Student: The target is a response regulator transcription factor from Rubrobacteraceae, possibly just one domain of it.

Target sequence: MSRGVLSARELEILLLAARGLSNRKIGEKLHLAEATVRRHLANTYSKMDVSSRAEATRMALQEDWITVSDVTEER

Starting nanobody: EVQLQASGGGLVQAGGSLRLSCAASRSLDDLRIVGWYRQAPGKQRELVASIFRGGPTQYPDSVKGRFAISRDNAENTVYLQMNSLKPEDTAVYYCNTLARDLREFWGQGTQVTVSS

Co-folded model of the target and the binder:
Amino acid sequence: MSRGVLSARELEILLLAARGLSNRKIGEKLHLAEATVRRHLANTYSKMDVSSRAEATRMALQEDWITVSDVTEER
Amino acid sequence: EVQLQASGGGLVQAGGSLRLSCAASRSLDDLRIVGWYRQAPGKQRELVASIFRGGPTQYPDSVKGRFAISRDNAENTVYLQMNSLKPEDTAVYYCNTLARDLREFWGQGTQVTVSS
Repeated sequence: MSRGVLSARELEILLLAARGLSNRKIGEKLHLAEATVRRHLANTYSKMDVSSRAEATRMALQEDWITVSDVTEER
Repeated sequence: EVQLQASGGGLVQAGGSLRLSCAASRSLDDLRIVGWYRQAPGKQRELVASIFRGGPTQYPDSVKGRFAISRDNAENTVYLQMNSLKPEDTAVYYCNTLARDLREFWGQGTQVTVSS
């Protein structure tokens, strides 16, 4: 399966998820409903051909879309 | 605050080429991703190229092989080289970015018109 193209918004949500924020907290930070965040993440995982937050985080690091410091920066 | 200025649009015949520029007010090392989007009248805005700070690039199938995104850190500028242009590529093109602090910024659009 070919991978999709990640938008700035999708990367933003993915990074917050990689830092460990819950979907609710991501929604609070971005002024989005929790369900909207969940949908964005599901679509992003599909584009990446992964099935979990841990897999998505690992792949994003391996592909140099994010760095270790990006993941550890805000707790 | 990041200011982005897109330029380089114009009128071109089908089969031709254009290079768009997106000049940033900050170092490109402060920008996690820069993307080029386009919007034709009556259509949704669509992402046509992106480049991550680390260098990886992505393209949808509709432009893959014809468009190439690149950057020049010394000039704080991201380029979109568009080759083999088709009338279907006619749109207003915008650049945007996600900055290091996770704020999203958009540039103004530049019109690309491809005539047959």

Tutor: Every structure and outcome here is a computed prediction, with no lab measurement behind it.

Student: Numbering sequentially along each chain, is Q58W+L98K bad news for binding?

Tutor: Yes, predicted binding suffers badly. In the starting design, our template, CDR2's Q58 rests on target V5 and hydrogen-bonds to the backbone of target L6, while CDR3's L98 lies against the target's helical L11 and E12. The mutant has no reliable placement. Extra bulk at 58 or charge beside a leucine could be responsible.

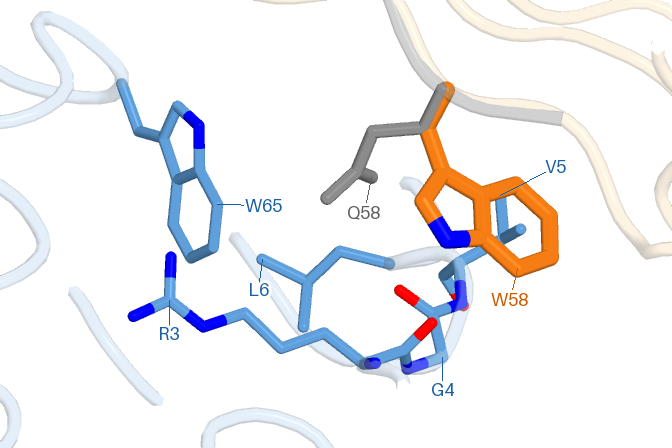
Q58W, overlaid on the earlier pose near target V5, L6 and W65, with the old side chain gray, the new one orange and target residues blue. These views use one predicted model apiece and draw its polar contacts as dashes; the text counts only contacts that most of the models share.

Student: Does Y59H compromise recognition of the target?

Tutor: No, predicted recognition is about the same. Either ring at this CDR2 position only grazes target V5, which may explain the tolerance. Binder L47 and S50 gain contacts with target L6, without clear benefit, so the template stays.

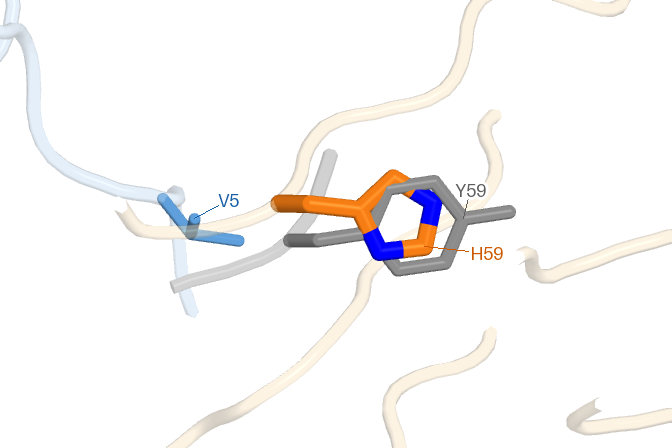
Y59H beside target V5.

Student: Tell me whether F52Y+L98V improves affinity.

Tutor: No, predicted affinity drops sharply. In CDR2, F52 nestles against target L6, L11 and W65, a hydrophobic patch. The mutations add a hydroxyl there and shorten L98, another partner of target L11. The resulting pose is uncertain, and I can't divide the blame.

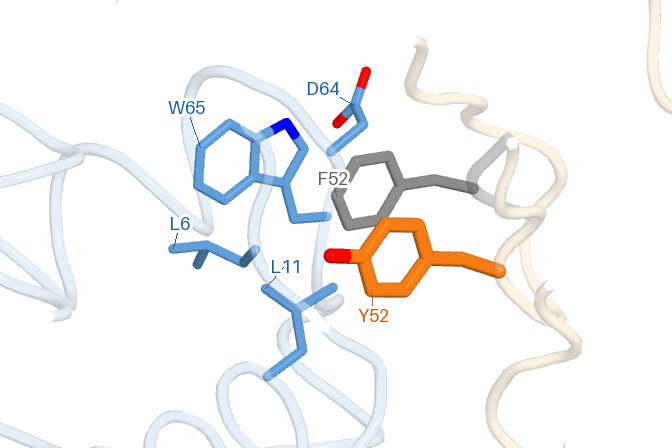
F52Y among target L6, L11, D64 and W65.

Student: Is L98Y alone bad news?

Tutor: Yes, modelled binding suffers greatly, and no dependable pose emerges. The space leucine fills against target L11 and E12 may not accommodate a large, flat ring.

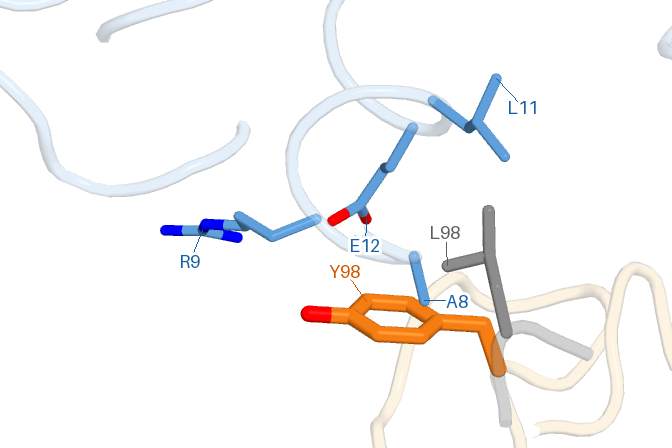
L98Y near target A8, L11 and E12.

Student: Does S50T+L98I compromise recognition?

Tutor: Yes, predicted recognition is weaker, with the pose unresolved. Binder S50, in CDR2, only brushes target V5 and L6. Both new residues branch close to the backbone, which might disturb the fit even though isoleucine is as greasy as leucine. Neither mutation is isolated here.

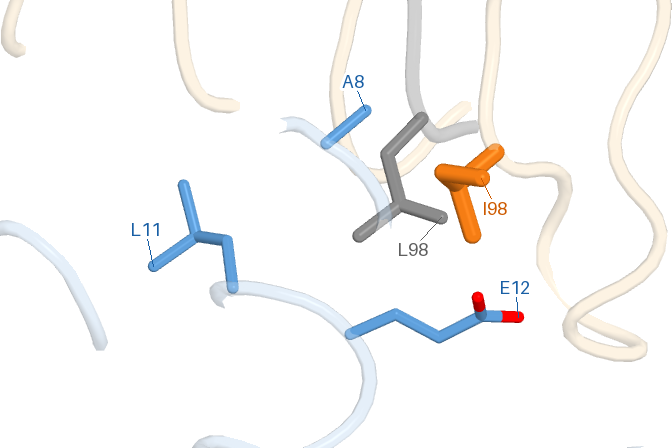
L98I near target A8, L11 and E12.

Student: Does S50M+F52I improve affinity?

Tutor: No, expected affinity falls steeply, and the binder can't be placed with confidence. Methionine may crowd the edge of target V5 and L6, or isoleucine may fail to replace the ring against target L11 and W65.

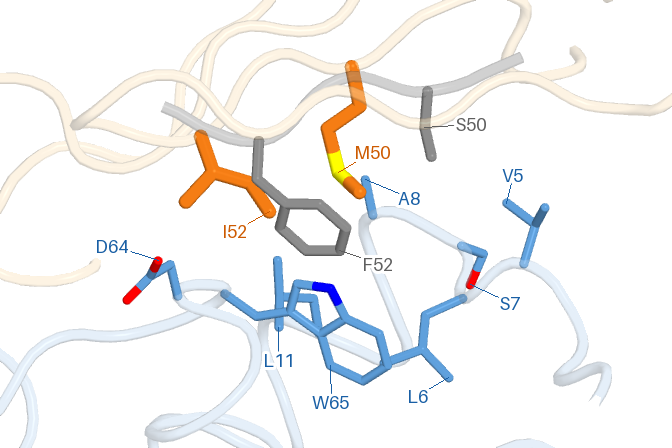
S50M+F52I near target V5, L6, L11 and W65.

Student: Is F52K bad news for binding?

Tutor: Yes, predicted binding suffers severely, leaving no trustworthy pose. Target E63 and D64 are nearby, but the phenylalanine's actual partners are hydrophobic. Lysine probably loses that packing and brings a charge that is costly to bury.

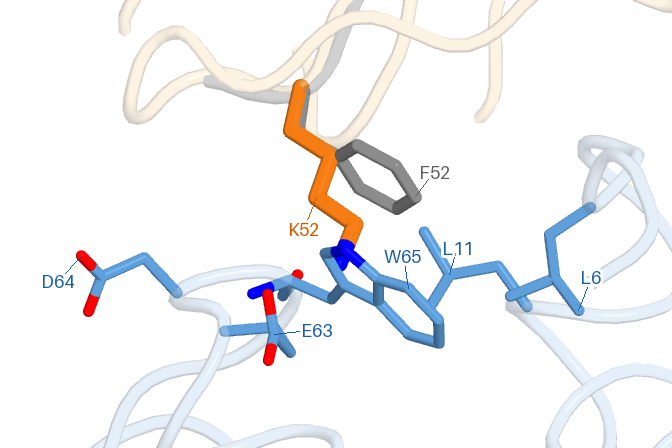
F52K, overlaid on the earlier pose near target L6, L11, E63, D64 and W65.

Student: Does L98Q compromise recognition?

Tutor: Yes, computed recognition is badly compromised, and the pose is again uncertain. Glutamine is close to leucine in size, but its polar amide seems a poor partner for target L11. The starting design remains the template.

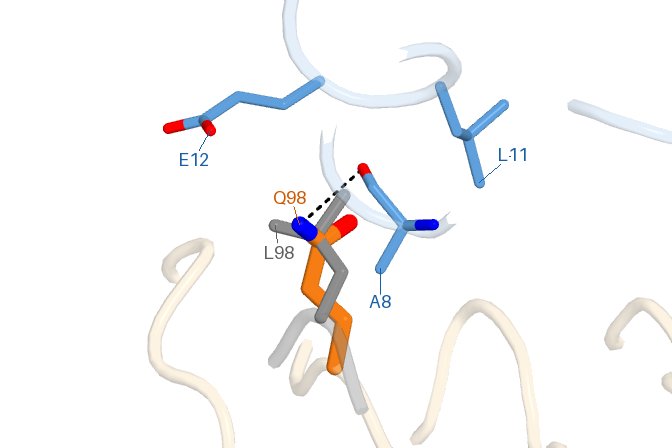
L98Q near target A8, L11 and E12.

Student: Tell me whether R32H improves affinity.

Tutor: Yes, predicted affinity improves. In CDR1, R32 touches target L15 and forms salt bridges with target D70 and E73, but also sits near the target's positive R19. Histidine lies against L15 and D70, giving up the bridges. Binder L47 loses target S7, and F52 loses target L6. Relief from charge repulsion plausibly outweighs these losses. R32H joins the template.

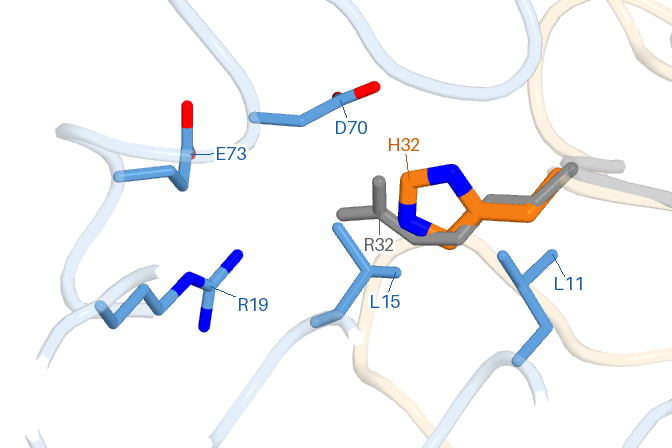
R32H among target L15, R19, D70 and E73.

Student: Is G54Q bad news for binding?

Tutor: No, good news: modelled binding rises. This CDR2 glycine hardly reaches target D64, whereas glutamine settles against both D64 and T67 in a target loop. A long, uncharged polar side chain seems to suit that polar surface. G54Q is carried forward.

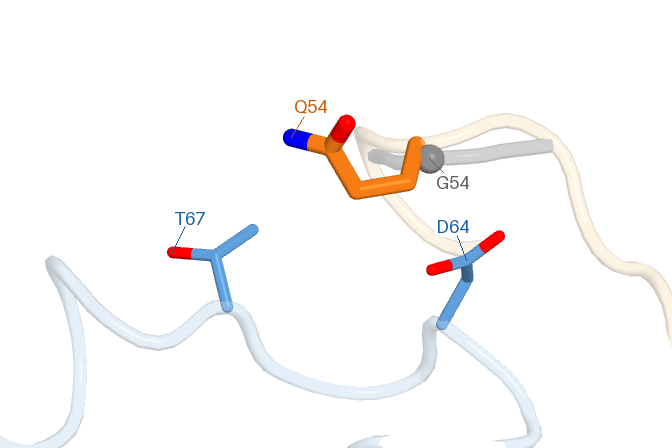
G54Q beside target D64 and T67.

Student: Does F52Y+R100S compromise recognition?

Tutor: Yes, predicted recognition declines. Tyrosine keeps the contacts with target L11 and W65, and binder Q58 gains one with W65. In CDR3, though, R100 has a salt bridge to target E73, while serine makes no lasting contact. The lost bridge or the added hydroxyl could be the cost.

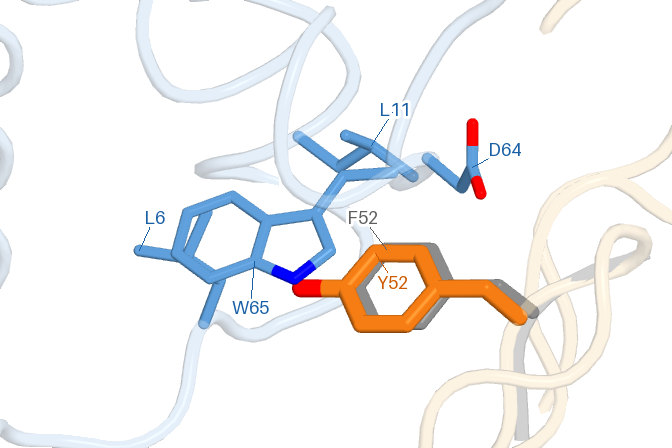
F52Y near target L6, L11, D64 and W65.

Student: Does Y59I+D101M improve affinity?

Tutor: Yes, expected affinity improves. Position 59 still only skims target V5, and CDR3 position 101 has no persistent target contact before or after. Elsewhere, binder Q58 now leans on target L6 and framework P60 on target V5. The effect may be indirect, and I can't credit either mutation alone. Both enter the template.

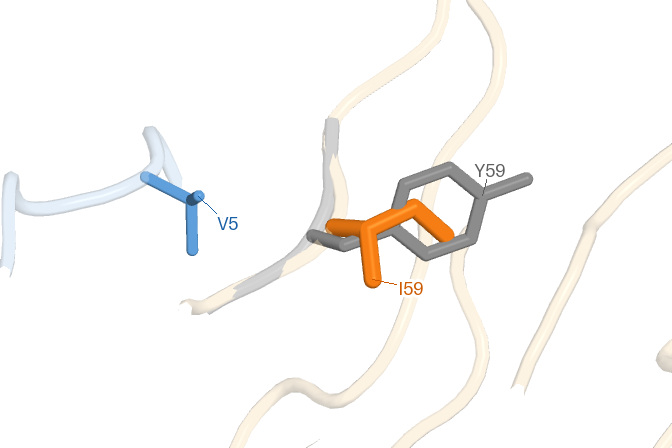
Y59I beside target V5.

Student: Is F52Y by itself bad news?

Tutor: Yes, predicted binding suffers. The ring still meets target L11 and W65. Binder Q54 even gains hydrogen bonds to the backbone of target D64 and W65, and Q58 gains one to that of target G4, though it loses its packing against L6. The hydroxyl may nudge CDR2 into a poorer fit despite those bonds.

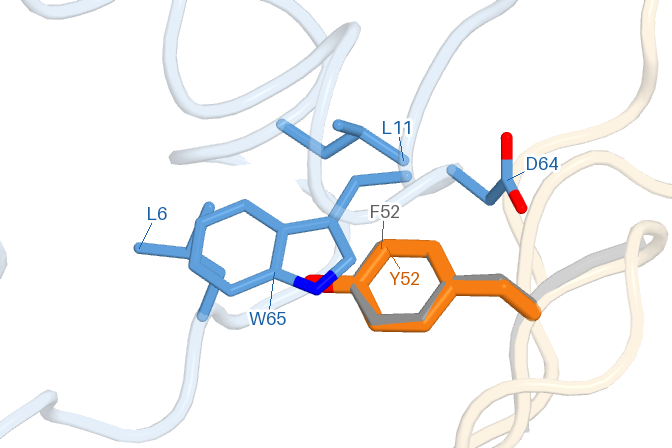
F52Y with target L6, L11, D64 and W65.

Student: Does Q54N compromise recognition?

Tutor: Yes, computed recognition weakens. Asparagine keeps the amide and the contact with target D64, but is one carbon shorter and misses target T67. Together with glycine's result, that suggests reach matters here.

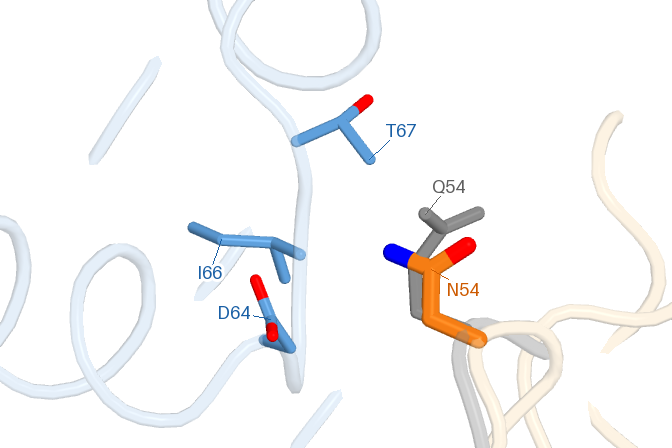
Q54N near target D64, I66 and T67.

Student: Tell me whether E104Y improves affinity.

Tutor: No, predicted affinity drops heavily. In CDR3, E104 touches target A8 and sits near the like-charged target E12. Tyrosine removes that repulsion, lies against A8, R9 and E12, and hydrogen-bonds to E12 and the R9 backbone. It all looks favorable, so the contacts don't explain the loss.

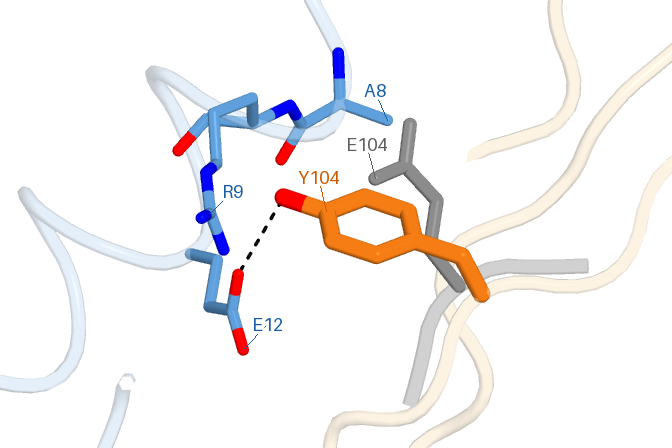
E104Y against target A8, R9 and E12.

Student: Is R100I bad news for binding?

Tutor: No, the prediction is neutral. In the current template, R100 merely brushes target D70, with no steady salt bridge, and isoleucine merely brushes target R75. The position appears peripheral, and the template keeps arginine.

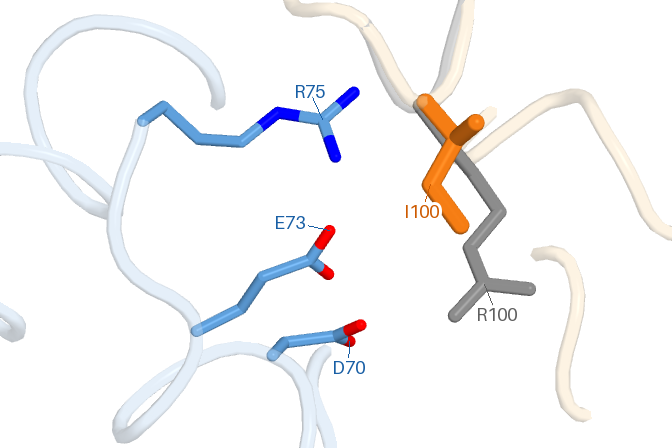
R100I near target D70, E73 and R75.

Student: Does L98M compromise recognition?

Tutor: Yes, modelled recognition is greatly compromised. Methionine retains target E12 but loses L11, and binder E104 comes away from target A8. Being hydrophobic is apparently not enough; leucine's forked tip may be what fits this helix.

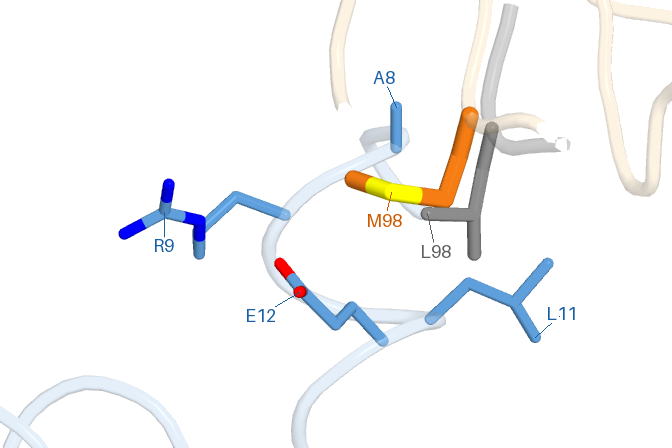
L98M near target A8, L11 and E12.

Student: Does F52W improve affinity?

Tutor: No, predicted affinity plunges, and no convincing pose remains. Tryptophan is aromatic too, but its double ring is probably too large for the space phenylalanine occupies against target L11 and W65.

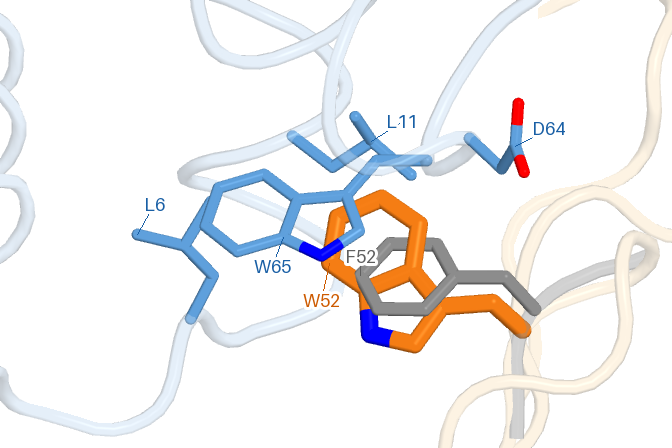
F52W near target L6, L11, D64 and W65.

Student: Is F52L bad news for binding?

Tutor: Yes, computed binding suffers badly. Leucine still touches target L11 and W65, but binder Q58 loses its packing against target L6. A smaller side chain without a flat face may fill the site poorly and leave CDR2 less well seated.

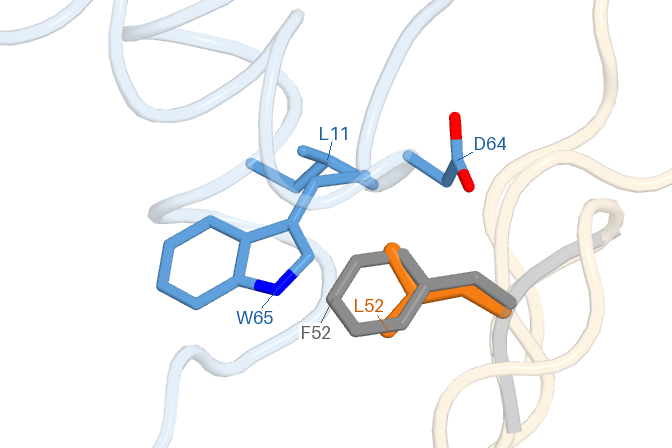
F52L near target L11, D64 and W65.

Student: Which design comes out best overall?

Tutor: The template carrying R32H+G54Q+Y59I+D101M. Its interface is confidently modelled, and it is predicted to bind far better than the starting design.

Final sequence: EVQLQASGGGLVQAGGSLRLSCAASRSLDDLHIVGWYRQAPGKQRELVASIFRQGPTQIPDSVKGRFAISRDNAENTVYLQMNSLKPEDTAVYYCNTLARMLREFWGQGTQVTVSS

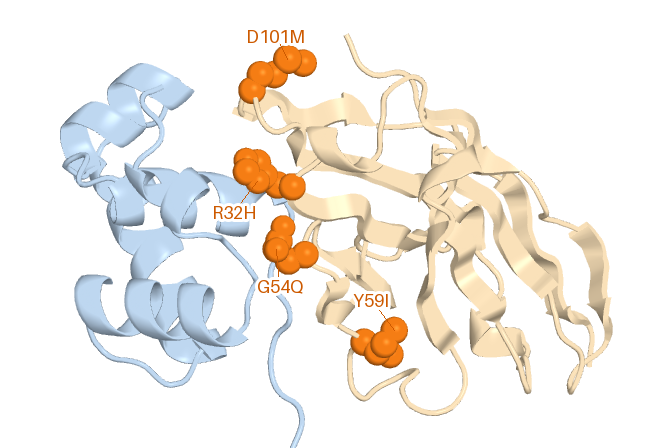
The whole final complex, with the target pale blue, the binder pale orange and side chains that differ from the start as orange spheres.

Student: So what does this target want from a binder?

Tutor: The predictions favor closely fitted hydrophobic side chains around target L11: phenylalanine at binder 52, also meeting target W65, and leucine at 98, also meeting target E12. Every variant replacing either one fares worse, even with conservative mutations.

Around that center, they favor histidine over arginine at 32, near target R19, and glutamine at 54, long enough to reach target T67. Glutamate beats tyrosine at 104, and I59 with M101 helps as a pair, while 100 tolerates isoleucine.

The model also retains binder Y37 and Q58 hydrogen-bonded to the target backbone at A8 and L6, and R53 paired with target D70. Binder I33, L47, P56, P60 and L102 add packing, though none of these supporting positions is mutated alone.

The predictions argue against added charge, polarity or altered shape at 52 and 98, against shortening 54, and against assuming that extra contacts make a better design.